Side-chain replacements in a minibinder for a FAS1-like dehydratase domain

The starting design is a 94-residue minibinder that sets three helices and a strand against a FAS1-like dehydratase domain-containing protein from Actinomycetes. All structures and binding changes described here are computed predictions, not laboratory observations.

Target sequence: MTAETDITRLHAELLAFVGRTGASPRRADDPVNLPMIRHWCQAMGDNNPVYTSRQDAIDAGFADIVAPPTMLQSWTHHDRRFDVPELSDDDGEEILARLLNEAGYPSVVATACEAEYVRYLVPGDLLTYHCVIESISEPKTTKLGTGFFITTLVSYTDQNDEVVGTLRFVVFRFRPSDKD

Starting binder sequence: MSKIDKLKLFLEKFFDYFLLNLLRFLLDNGVDEEDIIKIFRAIFKAIKGANDLMIKYPRFKMIIHPDYDDSDSDSDSDEEFDFDLVKISIEYLS

Backbone model:
Amino acid sequence: MTAETDITRLHAELLAFVGRTGASPRRADDPVNLPMIRHWCQAMGDNNPVYTSRQDAIDAGFADIVAPPTMLQSWTHHDRRFDVPELSDDDGEEILARLLNEAGYPSVVATACEAEYVRYLVPGDLLTYHCVIESISEPKTTKLGTGFFITTLVSYTDQNDEVVGTLRFVVFRFRPSDKD
Amino acid sequence: MSKIDKLKLFLEKFFDYFLLNLLRFLLDNGVDEEDIIKIFRAIFKAIKGANDLMIKYPRFKMIIHPDYDDSDSDSDSDEEFDFDLVKISIEYLS
Repeated sequence: MTAETDITRLHAELLAFVGRTGASPRRADDPVNLPMIRHWCQAMGDNNPVYTSRQDAIDAGFADIVAPPTMLQSWTHHDRRFDVPELSDDDGEEILARLLNEAGYPSVVATACEAEYVRYLVPGDLLTYHCVIESISEPKTTKLGTGFFITTLVSYTDQNDEVVGTLRFVVFRFRPSDKD
Repeated sequence: MSKIDKLKLFLEKFFDYFLLNLLRFLLDNGVDEEDIIKIFRAIFKAIKGANDLMIKYPRFKMIIHPDYDDSDSDSDSDEEFDFDLVKISIEYLS
């Protein structure tokens, strides 16, 4: 058995994850709301009044106060301290990560995050998070090491099941080169 | 509490996957704490700027590319932010 034969067998095993749910769908605990928008704006140093003043939002052409678009992922955060430790078939990203770690590919780096924002969110919008493992590359060698690029597509739907934004994450999971 | 601890808590509250992974990678590779803070300040400034531009351009993509290669970045993109280990580009959609 050669290292090339082992990595080819591993890649074939990894491809079974393509199209699987990466993490369980998750409805936000709270709809879009003014206190959280205010906290974001304070932490980010963003004083744009369309996020805090209804009249200023109306003067700018909106029907109501809007949330900053890049809060998209913030609405479905969950306190993971209360997550159960047992994995299900819907935990595809964690299962994949454990498989790669055990196969000798323990390192991970974020290589790209592509975000698309479809519309402004308003107070009362209730988001649901959806996650799929979109693709896994053939084995690749970079200066960091040898491994696989894994793309996960996250989609956010509103209360009408319409997509309001997406995040596409690309990570490189690898075995470090000798100099690291 | 250190600046890195505060940054981590901020990312955990308002961001999730990508930026936390980037923070961990920078720490694991011994990037200086002050440089990490500068990188994230630049990222947050770009995020704030993208939000402001969406008022005029209602759809856009924002792409964050950590540069782990020691090759020079391609500098012919108008929207690219070139920080030591991270590039940020913004693409406007019609």

The binder's first helix lies against target M36, H39, W40, A43 and M44. Its second covers target V109 to C113, its third meets target P68 to T70, and its first strand pairs with the backbone of target C113 and A115. Each mutant is made from and compared with the baseline, the best design so far.

What happens with D52→G, at a third-helix aspartate that hydrogen-bonds to target N48? The mutant is far less likely to bind, by the model, and is dropped. No reliable pose emerges. Glycine may destabilize the helix, so the lost hydrogen bond need not be the cause.

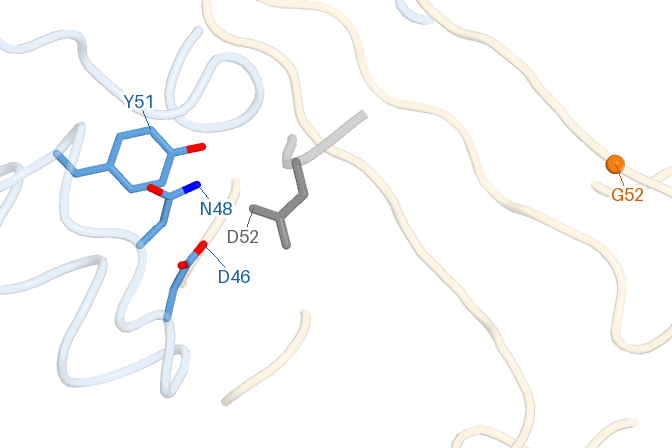
D52→G overlaid on the baseline pose, with the old side chain gray, the new residue orange and target D46, N48 and Y51 blue. Throughout, dashed lines are the polar contacts of just the one model drawn; the discussion ignores those that don't recur across predictions.

How does K13→N/H65→Q fare, given that binder K13 bonds through its backbone to target H77 and binder H65 grazes target T111? The pair is predicted to be harmless but offers no gain, so it is not kept. N13 only brushes target H77, Q65 rests against target A112, and binder F18 loses target T111. These small changes may cancel.

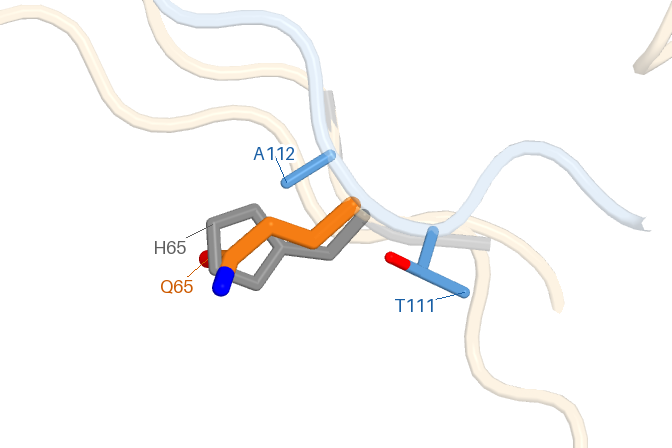
H65→Q beside target T111 and A112.

Binder N51 nestles against target P68, P69 and T70, hydrogen-bonding to the threonine's side chain and backbone, while binder I64 pairs with target C113. What does N51→H/I64→S do? The calculation strongly disfavors it and finds no dependable pose. Histidine may not fit the asparagine's polar site, and serine may weaken the strand, but their effects cannot be separated.

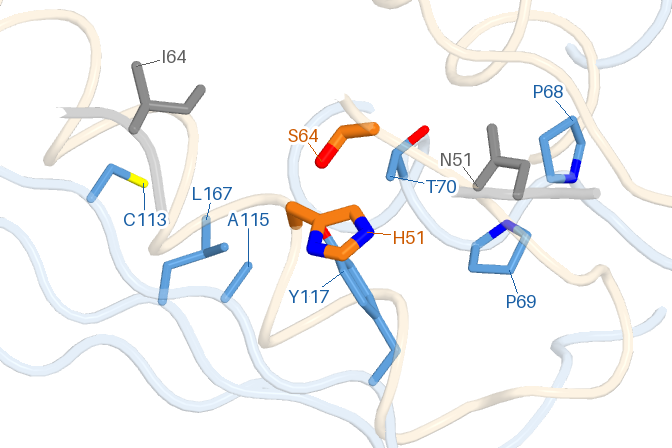
N51→H/I64→S overlaid on the baseline pose, near target P68, P69, T70 and C113.

Does D69→H matter, at a loop residue that just reaches target K143? The calculation is indifferent, and the baseline stays. Histidine finds no lasting partner, suggesting that the old contact contributes little. Elsewhere, binder I55 gains target V50 and Y51, while binder R59 loses its salt bridge to target E116.

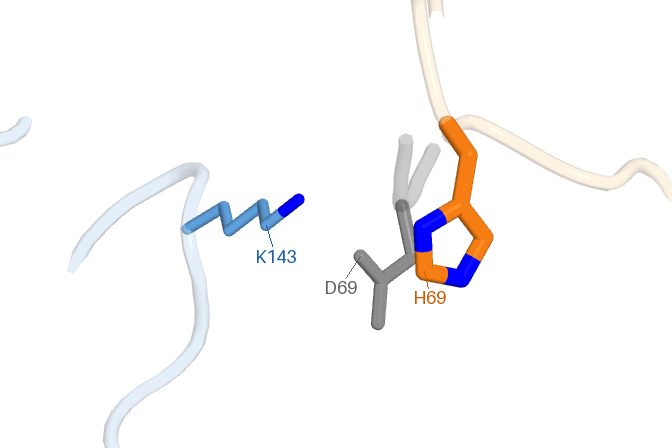
D69→H near target K143.

What follows from F14→L, where the first-helix ring lies against target M36, H39 and W40 and the backbone bonds to target S74? This replacement is predicted to be harmful and is discarded. Leucine keeps the backbone bond but sits against target W40 and M44, and binder F18 loses target T111. The branched side chain may fit awkwardly, a cost that new contacts from binder F15 and D16 apparently do not repay.

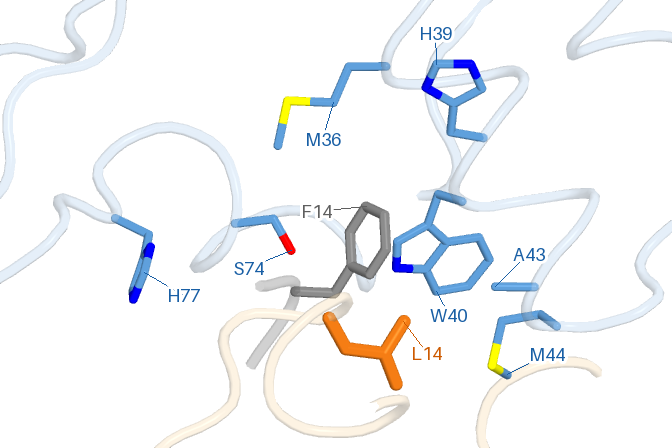
F14→L among target M36, H39, W40, M44 and S74.

Binder R24, in the second helix, has no stable target contact, so what comes of R24→G? By the model, binding is about as likely as before, and the baseline stands. Glycine makes no contact either, consistent with a position outside the interface.

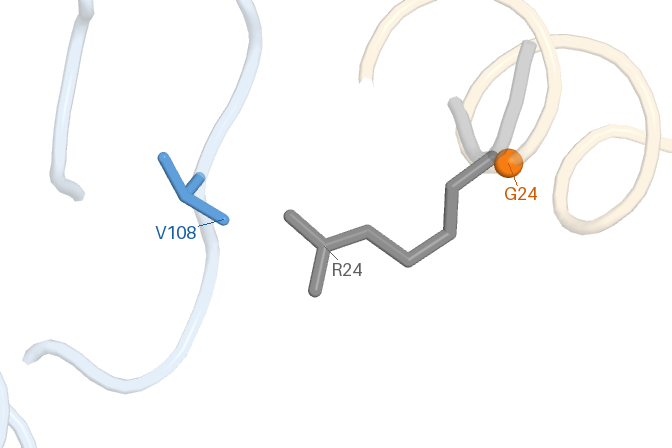
R24→G with target V108.

What is the effect of I63→T, at a strand residue resting on target E114? It is predicted to be harmless, without displacing the baseline. Threonine only skims target A112, C113 and E114, and binder I55 loses target F62. Being β-branched like isoleucine, threonine probably preserves the strand.

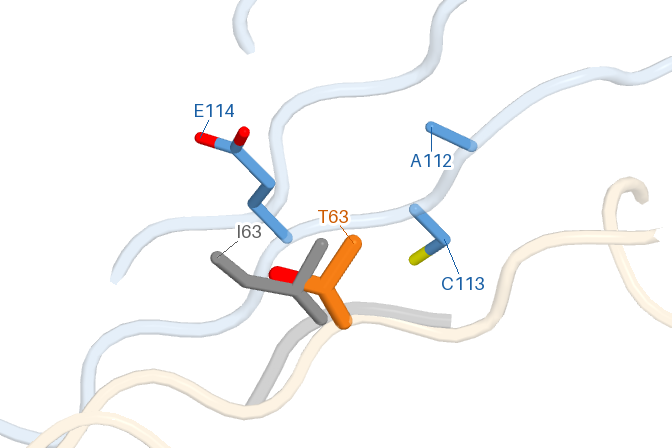
I63→T alongside target A112, C113 and E114.

How about D69→Q, a neutral amide for the aspartate that grazes target K143? The calculation neither favors nor disfavors it, so aspartate stays. Glutamine has no persistent contact, and binder Y68 loses target L144. The charge here again seems dispensable.

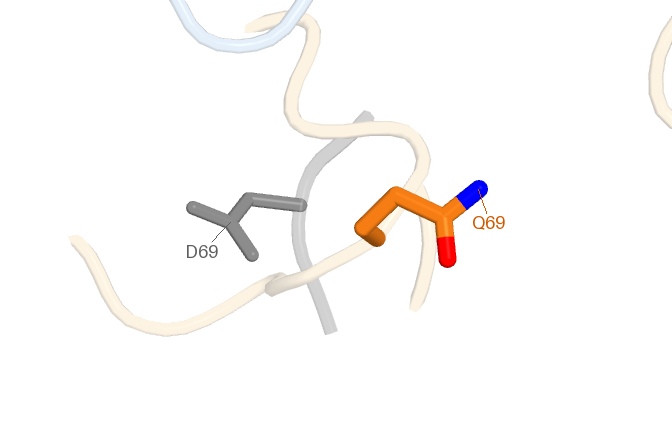
D69→Q, with the baseline binder overlaid on the mutant's pose.

What if F14→G removes the side chain that touches target M36, H39 and W40? The mutant is about as likely to bind as the baseline, by the model, and is not adopted. The backbone bond to target S74 survives, and binder D69 gains target T142. The ring thus appears optional, and leucine's penalty may reflect poor fit, although the contacts do not explain why losing so much packing costs so little.

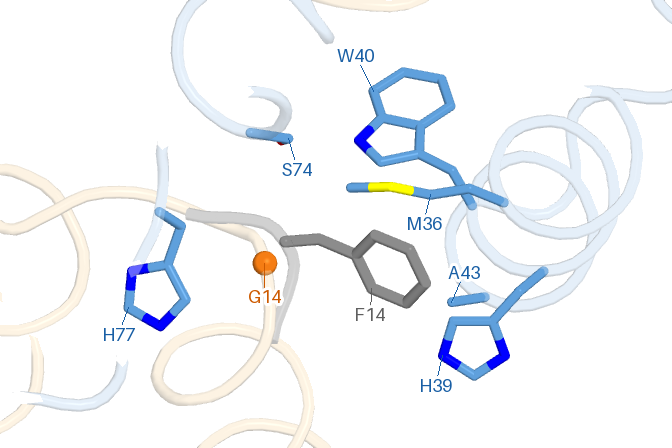
F14→G facing target M36, H39, W40 and S74.

How does F14→E/D52→R turn out, putting a charge beside target M36, H39 and W40 and reversing the one that bonds to target N48? The calculation disfavors the pair and cannot place the binder with confidence. Burying glutamate against a largely nonpolar patch could be costly, though arginine may also contribute.

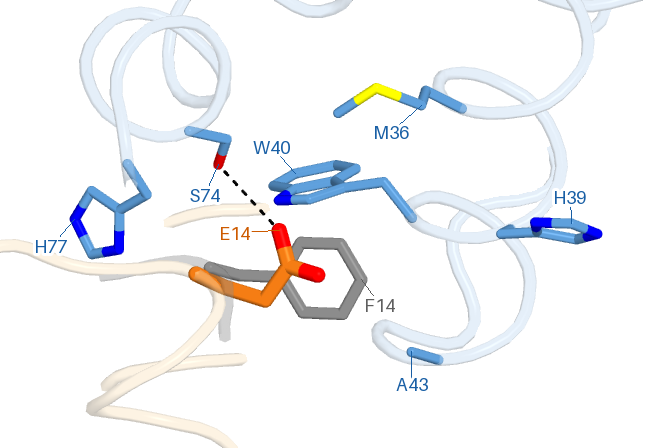
F14→E with target M36, H39 and W40.

Binder F10 covers target A43 and M44, and binder N51 bonds to target T70 beside P68 and P69. What does F10→G/N51→Y bring? It is predicted to be very harmful, with no trustworthy pose. Tyrosine may be too bulky for the asparagine's site, while glycine removes a hydrophobic contact and may loosen the first helix. Either could be responsible.

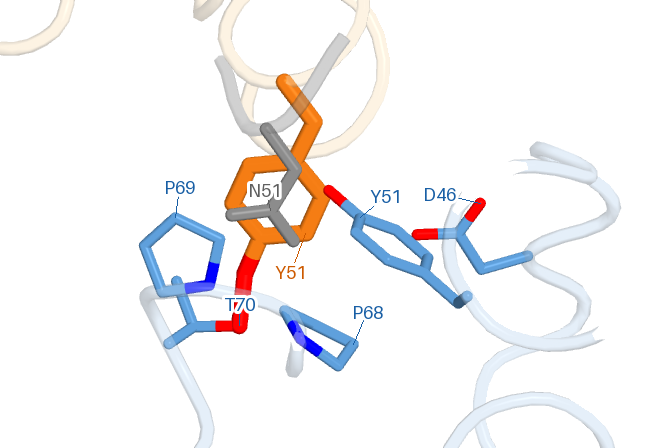
N51→Y near target D46, P68, P69 and T70.

Does L93→N change things, at a third-strand leucine touching target E116? The calculation has no preference, and leucine is retained. Asparagine loses that contact, binder M54 and I55 lose contacts with target Y120, and binder Y68 leaves target T111. A new hydrogen bond from binder Y17 to target R173 may partly compensate.

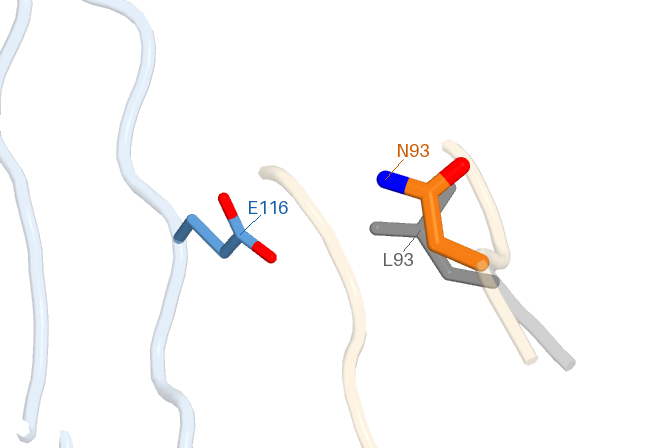
L93→N beside target E116.

What results from M62→L, where the binder's backbone pairs with target A115? The swap is predicted to be harmless and leaves the baseline in place. Leucine keeps the pairing, presumably because a main-chain bond has no particular need for methionine.

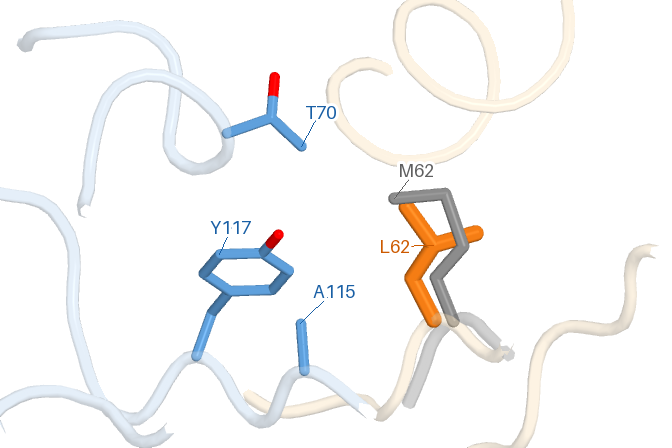
M62→L near target T70, A115 and Y117.

And P58→I/M62→A, which alters both a loop proline grazing target Y117 and V118 and the partner of target A115? By the model, binding is neither more nor less likely, so neither replacement is kept. I58 settles on target Y117, A62 merely brushes target T111 and A112, and binder K61 loses its salt bridge to target E114. New contacts from binder F15 and D16 to target Q73 may help offset the losses.

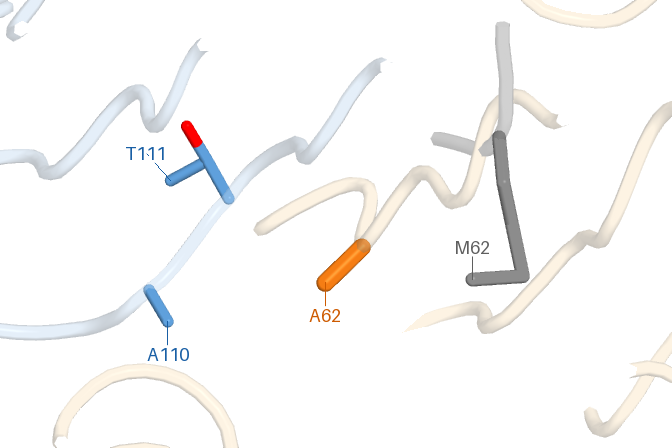
M62→A near target A110 and T111, with the baseline binder overlaid on the mutant's pose.

Binder F15, between the first two helices, leans on target W40 and bonds through its backbone to target H77. How does F15→G fare? It is predicted to be helpful and becomes the baseline. Glycine only skims target Q73 and H77, and binder I47 loses target M44, but binder F14 gains packing with target M71 and S74, and binder D16 bonds to target Q73. A smaller, more flexible linker residue may let its neighbors settle better.

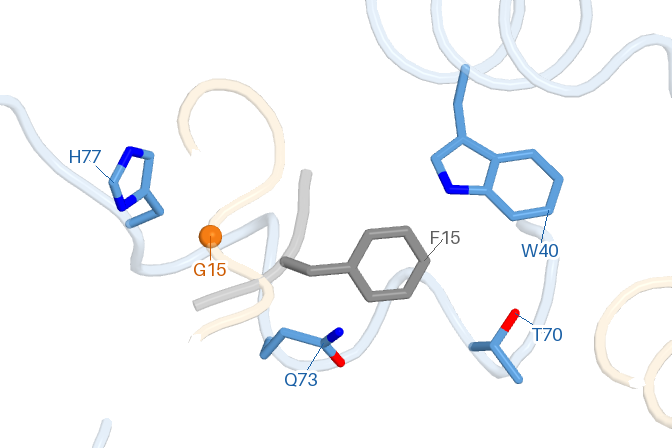
F15→G among target W40, T70, Q73 and H77.

In this baseline, binder K48 touches target M44 and D46 and bonds to the methionine's backbone, while binder D52 bonds to target N48. What does K48→R/D52→E do? The calculation strongly favors it, and both replacements are kept. R48 retains the backbone bond and the contact with target D46, while E52 has no steady partner. The pose shifts: binder I47 gains target W40 and M44, and binder N51 bonds to target D46, while binder K61 loses its salt bridge and binder M62 its pairing with target A115. Glutamate suits helices better than aspartate or glycine, and arginine offers more hydrogen-bond donors, so the third helix may seat better, but neither can be credited alone.

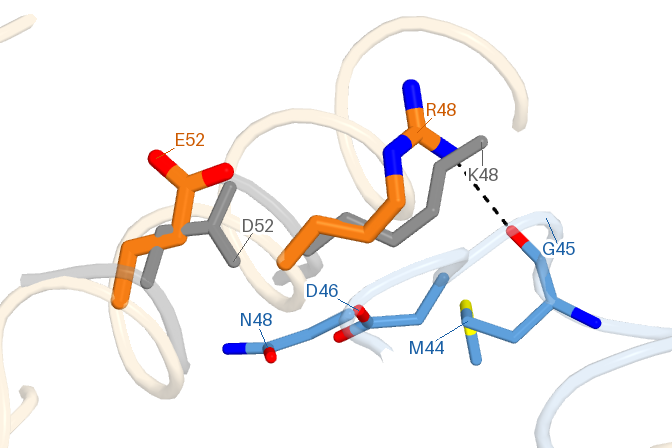
K48→R/D52→E beside target M44, G45, D46 and N48.

The best design overall carries F15→G/K48→R/D52→E. By the model, it is far more likely to bind than the starting design, and its interface is confidently predicted.

Final binder sequence: MSKIDKLKLFLEKFGDYFLLNLLRFLLDNGVDEEDIIKIFRAIFKAIRGANELMIKYPRFKMIIHPDYDDSDSDSDSDEEFDFDLVKISIEYLS

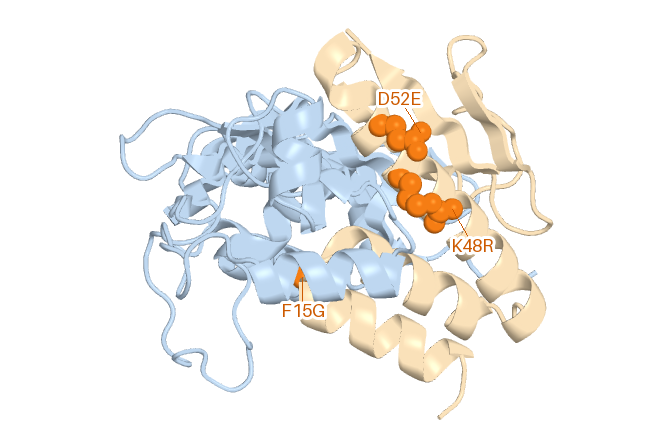
The final complex, with the target pale blue, the binder pale orange and the replaced side chains as orange spheres.

For this target, the predictions favor hydrophobic side chains at binder F10, F44 and I47 over the patch around target W40 and M44, with binder F14 alongside. They also place binder F18 against target A110 to C113 and F169, binder F25 against target V109 and L144, and binder M54 and I55 against target Y120, though most of these positions are untested individually. The first strand seems to depend mainly on backbone pairing: it ends up two residues out of its starting register, with binder F60, M62 and I64 bonding to target A115, C113 and T111.

On the binder, the calculation favors glycine at 15 and arginine at 48 together with glutamate at 52. A compact amide at 51 looks worth keeping for its bonds to target T70 and D46, while positions 24, 62, 63, 69 and 93 tolerate change. The predictions argue against glycine at 52 and leucine at 14 and, less certainly because the evidence comes from double mutants, against rings at 51 and glutamate at 14.